Student: Which surface does this 76-residue minibinder cover on its target, the flagellar hook-basal body complex protein FliE from Thermosulfurimonas?

The target is: MKVQNLSLKAWPDLLAPPDKKSRGFEDLLRTKLREVDQDQKEALFRLRAFAAGKDTDVAGLSLALARAELSFRMVLRIRNKILEAYQEIMRMQI

The starting binder is: MKKKKKKKKKKKKIIEEIRVIVEGFDRAIENGNLEEALELLVAAVAVLGRESREDNPELTAAYRIFYGQIAEALES

This is the structural model for those sequences.
């Protein structure tokens, strides 16, 4: 199977909502954010099991914690971009 | 005169919706309710996309920049 290059330059065209195509971006966003939720739940589950002595896989726990941290940073970047857009709208005219 | 009032009223509506959503996001994070917080992020993106394209070039420009920034964040 050939590796397909993903280009972000095509995404803005898919996000232009003169019709129903804008739903694709919202669905993609929801899917990616659902992955963040799963990452957090997995890390918490493993942490609780490790603390209770039920799971001794330190490498697996470390990986889950790192993954959860990285995916949560993506959430914070999105929140900050929303705040930037909000602030820009606030500056337009009072 | 009526056009200036309509634009100002629409701007205030968008600002109010985004403010409520961001405040809800912060509360959801404080309460440990990540799933709700993530859905609120999706809602904020939807509001900006829906409102920014109707007869307002300034909002349309902000929308394009905003979408590009979100797309970059999703790639990482």
């Amino acid at each position: 199977m050939k590796v397909q290059n993903l280009s972000l330059k095509a995404w803005p065209d898919l996000l232009a909502p003169p019709d129903k195509k804008s739903r694709g971006f919202e669905d993609l966003l929801r899917t990616k954010l659902r992955e963040v939720d799963q990452d957090q739940k997995e890390a918490l589950f493993r942490l609780r099991a490790f603390a209770a002595g039920k799971d001794t896989d330190v490498a697996g726990l470390s990986l889950a914690l790192a993954r959860a941290e990285l995916s949560f940073r993506m959430v914070l970047r999105i929140r900050n971009k929303i705040l930037e857009a909000y602030q820009e709208i606030m500056r337009m005219q009072i | 005169m009526k056009k200036k009032k309509k634009k100002k009223k629409k701007k205030k509506k968008i600002i109010e919706e985004i403010r409520v959503i961001v405040e809800g996001f912060d509360r959801a994070i404080e309460n440990g309710n990540l799933e709700e917080a993530l859905e609120l992020l999706v809602a904020a993106v939807a509001v900006l996309g829906r409102e920014s394209r109707e007869d307002n070039p300034e909002l349309t420009a902000a929308y394009r920049i905003f979408y590009g920034q979100i797309a970059e964040a999703l790639e990482s």

Tutor: Its three helices cover a largely hydrophobic, helical surface, running roughly from target F25 to Q40 and from F72 to M92, with charged residues alongside. All structures and outcomes here are computed predictions, not measurements.

Student: Binder L34, in helix 2, rests on target Q40 and F72. Is L34K likely to make the binder stickier?

Tutor: No, it is predicted to be less sticky, and no reliable complex emerges. A charged lysine probably covers that aromatic ring less well than leucine.

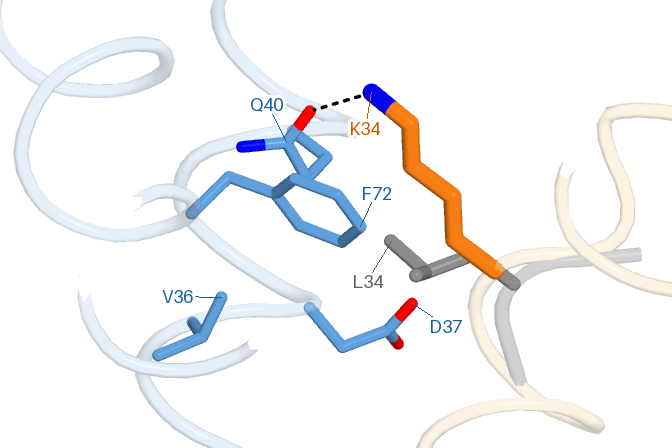
L34K beside target V36, D37, Q40 and F72, with the old side chain gray, the new one orange and target residues blue. Here and below, any dashes link polar atoms that lie close in one sampled model; the text counts only contacts that most of the models share.

Student: Binder L59, in helix 3, touches target I89 and M92. How would you categorise L59E?

Tutor: Affinity-reducing in the prediction, with the binder's placement uncertain. Burying a carboxylate against hydrophobic side chains is likely costly.

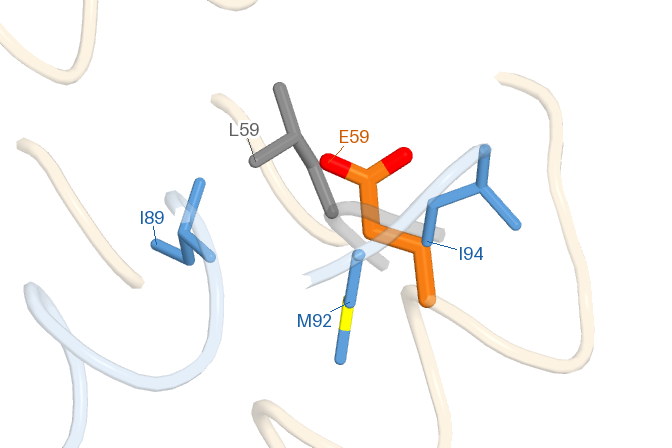
L59E beside target I89, M92 and I94.

Student: Binder F25 meets target V75 and R79, while binder L41 meets target L33, I78, R79 and I82. What's the verdict on F25L/L41I?

Tutor: Unfavourable, with weaker predicted binding and no dependable pose. Losing the ring or moving the branch point may spoil the fit, but neither edit can be blamed separately.

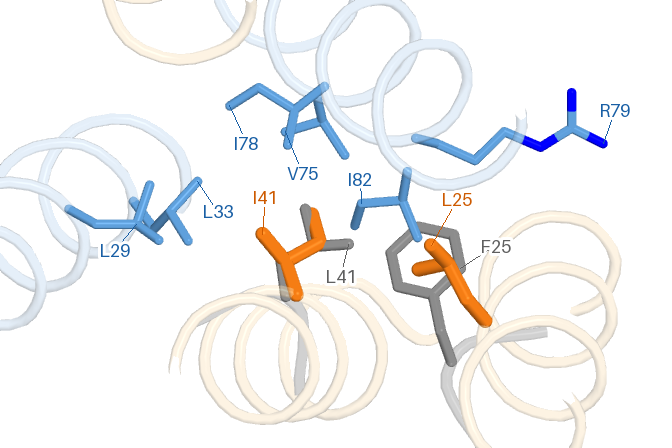
F25L/L41I with target L29, L33, V75, I78, R79 and I82.

Student: Binder V45 sits against target F25 and L29. Is V45L a gain, a loss or neutral?

Tutor: A large predicted loss, leaving no convincing complex. Leucine may reach too far for this space. The starting binder remains the best design so far.

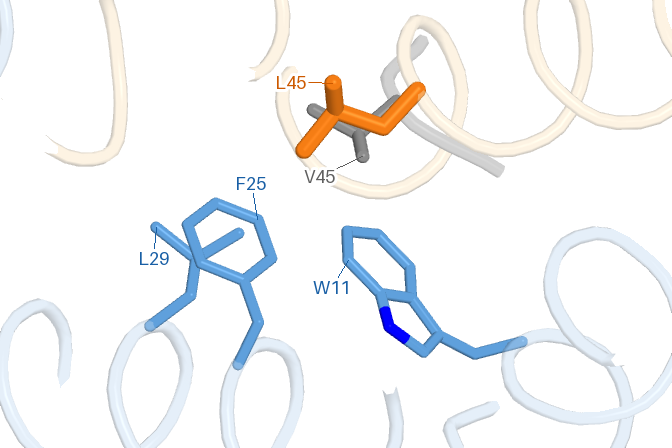
V45L near target W11, F25 and L29.

Student: Binder A73 only grazes target M74, R77 and I78. Is A73I likely to make it stickier?

Tutor: Yes, stickier by prediction, and the edit is kept. Isoleucine settles against all three and target K81, plausibly filling space that alanine leaves empty.

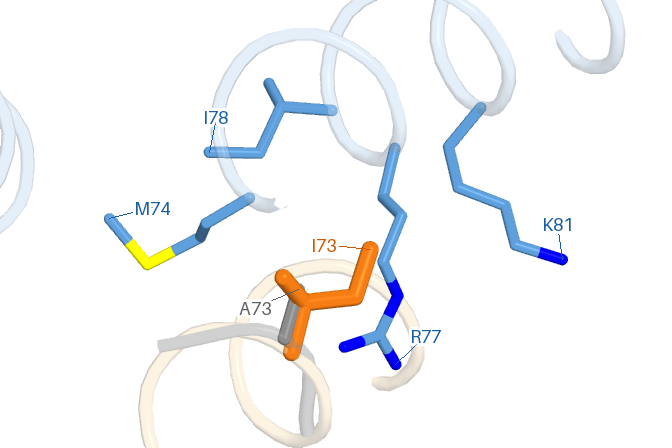
A73I among target M74, R77, I78 and K81.

Student: Binder K7 just brushes target I94. Which category fits K7R?

Tutor: Affinity-neutral, as modelled, so lysine stays. Arginine lies more fully against I94, but this peripheral contact seems to add little.

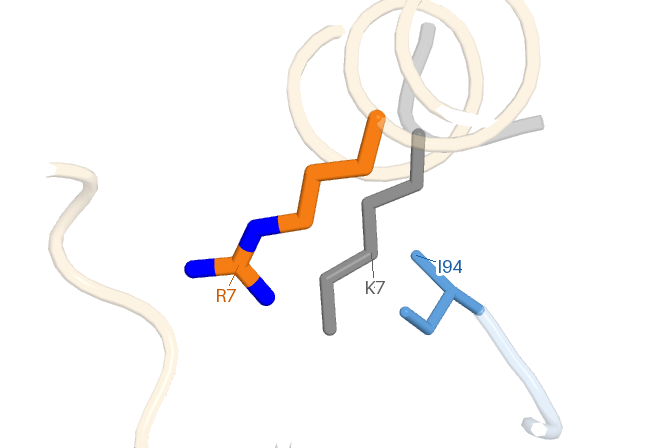
K7R beside target I94, with the old binder overlaid on the new pose.

Student: Binder V42 contacts target L29 and R30. What's the verdict on V42Y?

Tutor: Favourable: predicted binding improves, and the edit carries forward. Tyrosine keeps both contacts, reaches target W11, E26 and L33, and hydrogen-bonds to R30. A broad ring with a polar tip probably suits this mixed patch, although binder L41 loses touch with target L33.

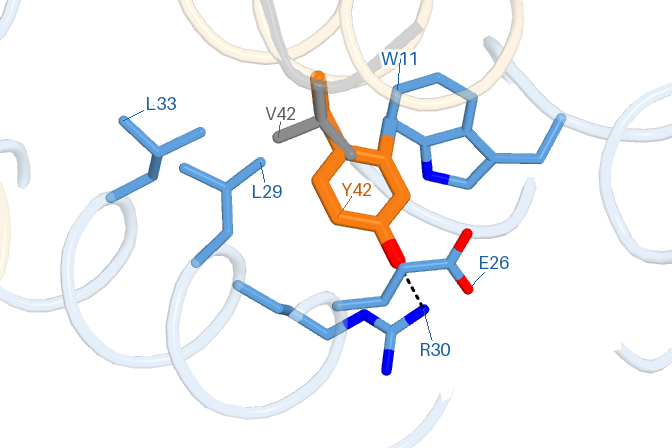
V42Y with target W11, E26, L29, R30 and L33, the old binder overlaid on the new pose.

Student: Binder K7 now rests on target I94, and binder I15 on target Y86, I89 and M90. How would you label K7R/I15L?

Tutor: A predicted gain, so both edits stay. R7 has no stable target contact here, while L15 keeps the same three partners. Since K7R alone is neutral in the earlier background, leucine's shape is the likelier cause, though the contacts don't show why.

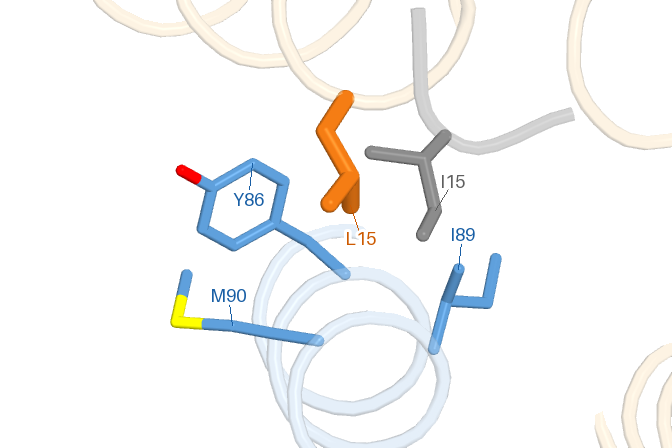
I15L against target Y86, I89 and M90.

Student: Binder R19 also leans on target Y86. Would R19K make the binder stickier?

Tutor: No, binding is expected to be unchanged, and arginine stays. Lysine scarcely reaches Y86, suggesting that this contact contributes little.

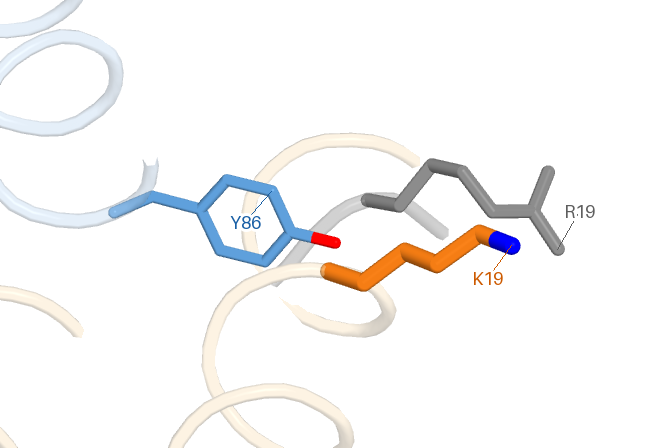
R19K beside target Y86.

Student: Binder A62 lightly touches target E88 and M92. How would you categorise A62V?

Tutor: Predicted affinity-neutral, and not kept. Valine meets target A85 and E88, but binder V45 loses target I82 and binder Y63 loses target I89. The changes may cancel.

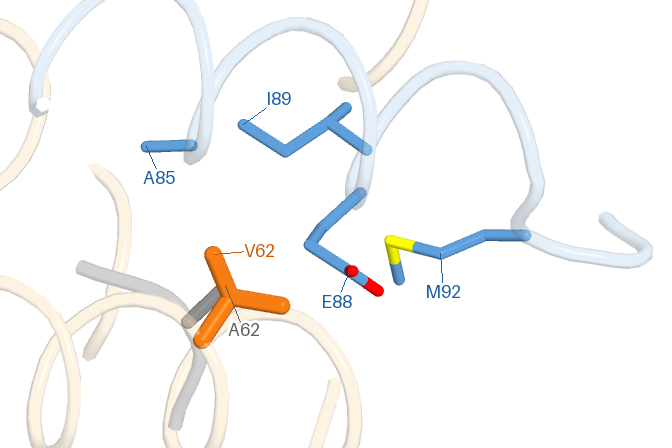
A62V near target A85, E88, I89 and M92.

Student: Binder F66 lies across target K81, I82 and A85. What's the verdict on F66W?

Tutor: Neutral, with computed binding about the same, so phenylalanine stays. Tryptophan keeps A85 but shifts to target E88, I89 and M92, hydrogen-bonding to E88. It apparently trades one useful patch for another.

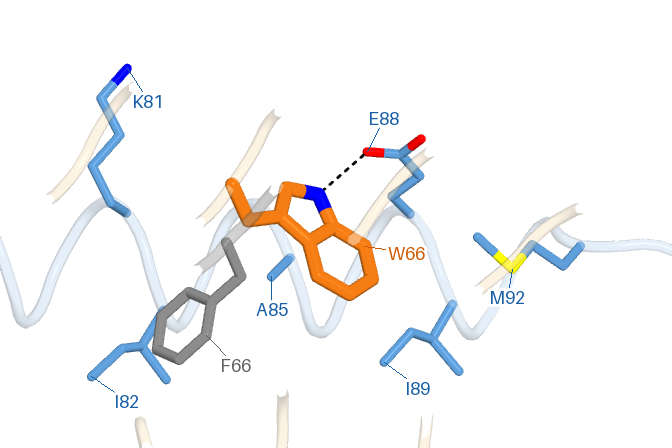
F66W with target K81, I82, A85, E88, I89 and M92.

Student: Binder L34 covers target Q40 and F72, and binder L74 touches target L28, L29, K32 and M74. Is L34A/L74K a gain, a loss or neutral?

Tutor: A large predicted loss, with no trustworthy placement, so both leucines stay. Alanine offers less hydrophobic surface, and lysine would put charge among nonpolar residues and near target K32. Either or both could be responsible.

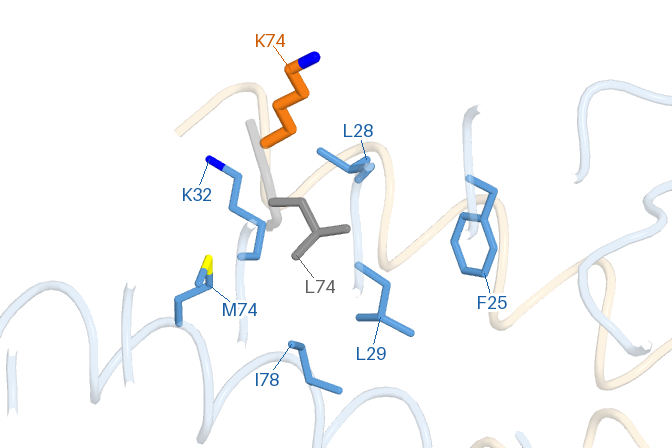
L74K among target F25, L28, L29, K32, M74 and I78.

Student: Binder Y67 touches target F25, and binder I70 touches target F25, I78 and K81. Is Y67S/I70V likely to be stickier?

Tutor: Yes, it is predicted to be stickier and becomes the best design so far. Both smaller residues keep their partners. Binder L41 regains target L33 and binder Y63 switches from target I89 to F25, though binder I73 loses target I78. Less bulk may let the helices settle differently, but neither edit earns the credit alone.

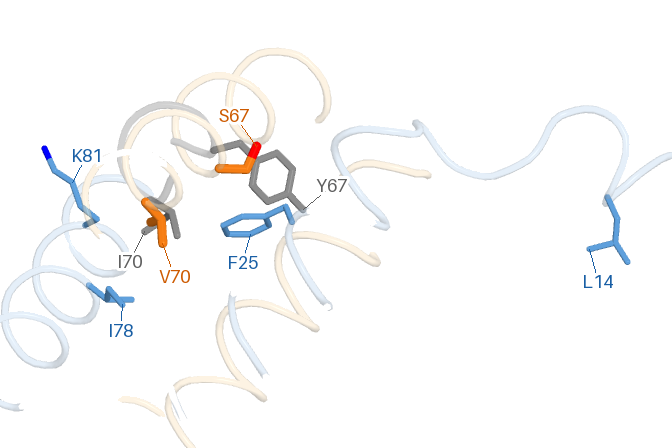
Y67S/I70V near target L14, F25, I78 and K81.

Student: Binder S67 now sits against target F25. Which category fits S67M?

Tutor: Affinity-neutral in the prediction, so serine stays. Methionine keeps that contact and adds target S22, while binder Y63 loses target F25. Small size alone therefore seems not to be what matters at position 67.

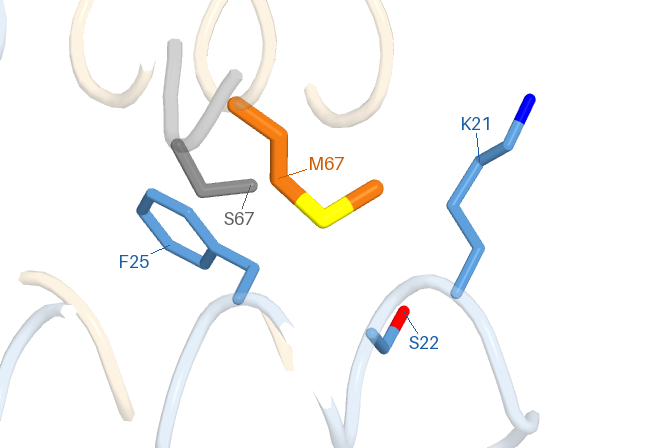
S67M beside target K21, S22 and F25.

Student: In this background, binder V45 contacts target F25, L29 and I82. What label does V45L get here?

Tutor: Again a large predicted loss. Leucine retains L29 and I82 but loses target F25. Binder L38 and L41 both lose target L33, and L41 also loses target V75, suggesting that the longer side chain unseats helix 2.

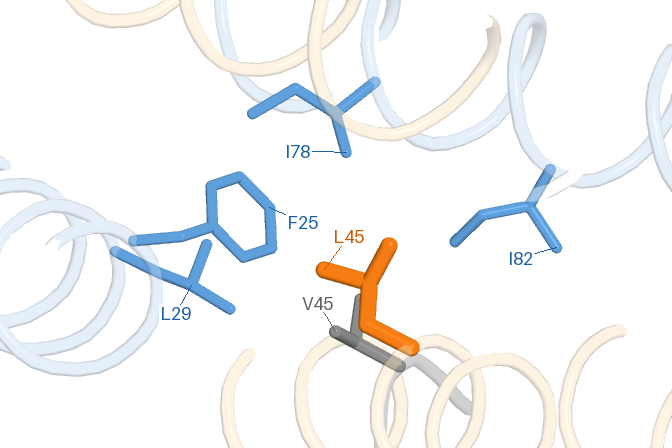
V45L among target F25, L29, I78 and I82.

Student: Binder L38 meets target L33, V36, D37 and V75, and binder V45 still has its three partners. Is L38K/V45Q likely to make the binder stickier?

Tutor: No, it is modelled as less sticky. K38 forms a salt bridge with target D37 but loses V36 and V75, while Q45 hydrogen-bonds to target E26 but loses I82. The polar bonds probably fail to repay the lost hydrophobic packing, though each edit's share is unknown.

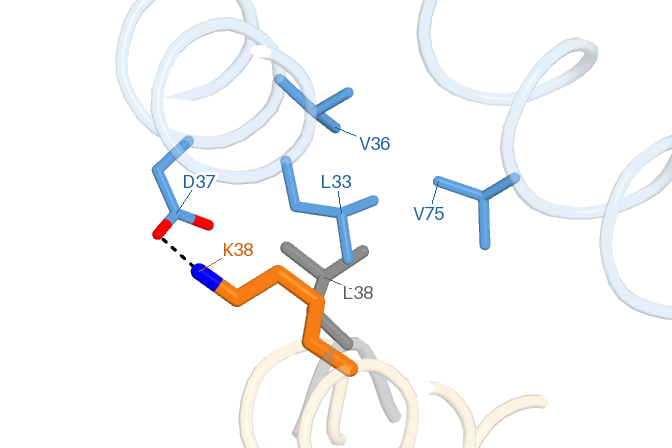
L38K beside target L33, V36, D37 and V75.

Student: Which design is best overall?

Tutor: The one carrying K7R/I15L/V42Y/Y67S/I70V/A73I. It is predicted to bind far better than the start, with a confidently modelled interface.

Its sequence is: MKKKKKRKKKKKKILEEIRVIVEGFDRAIENGNLEEALELLYAAVAVLGRESREDNPELTAAYRIFSGQVAEILES

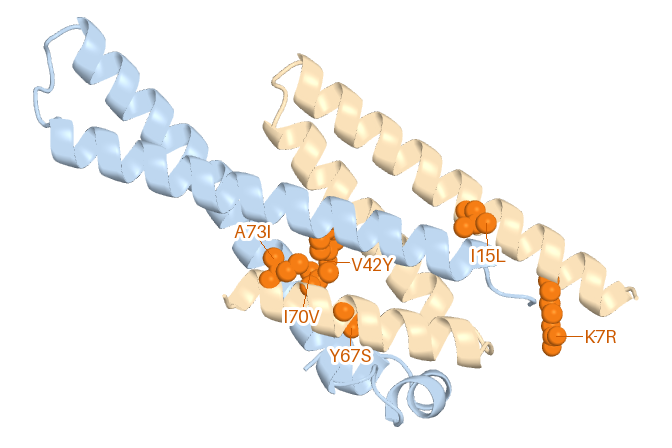
The whole final complex, with the target pale blue, the binder pale orange and side chains that differ from the start as orange spheres.

Student: So what does this target want from a binder?

Tutor: The predictions favour a closely fitted hydrophobic face across all three helices. On helix 1, binder L15 covers target Y86, I89 and M90, while binder F25 lies against target R79, which forms a salt bridge with binder D26. On helix 2, they favour leucines at 34, 38 and 41, tyrosine at 42 over target L29, R30 and L33, and especially the compact valine at 45.

On helix 3, they favour leucines at 59 and 74, an aromatic ring at 66, the S67 and V70 pairing near target F25, and isoleucine at 73 against target R77 and K81. They argue against leucine at 45, charge at 34 or 59, and giving up hydrophobic packing for polar bonds. Extra bulk at binder positions 62, 66 or 67 brings new contacts but no expected benefit.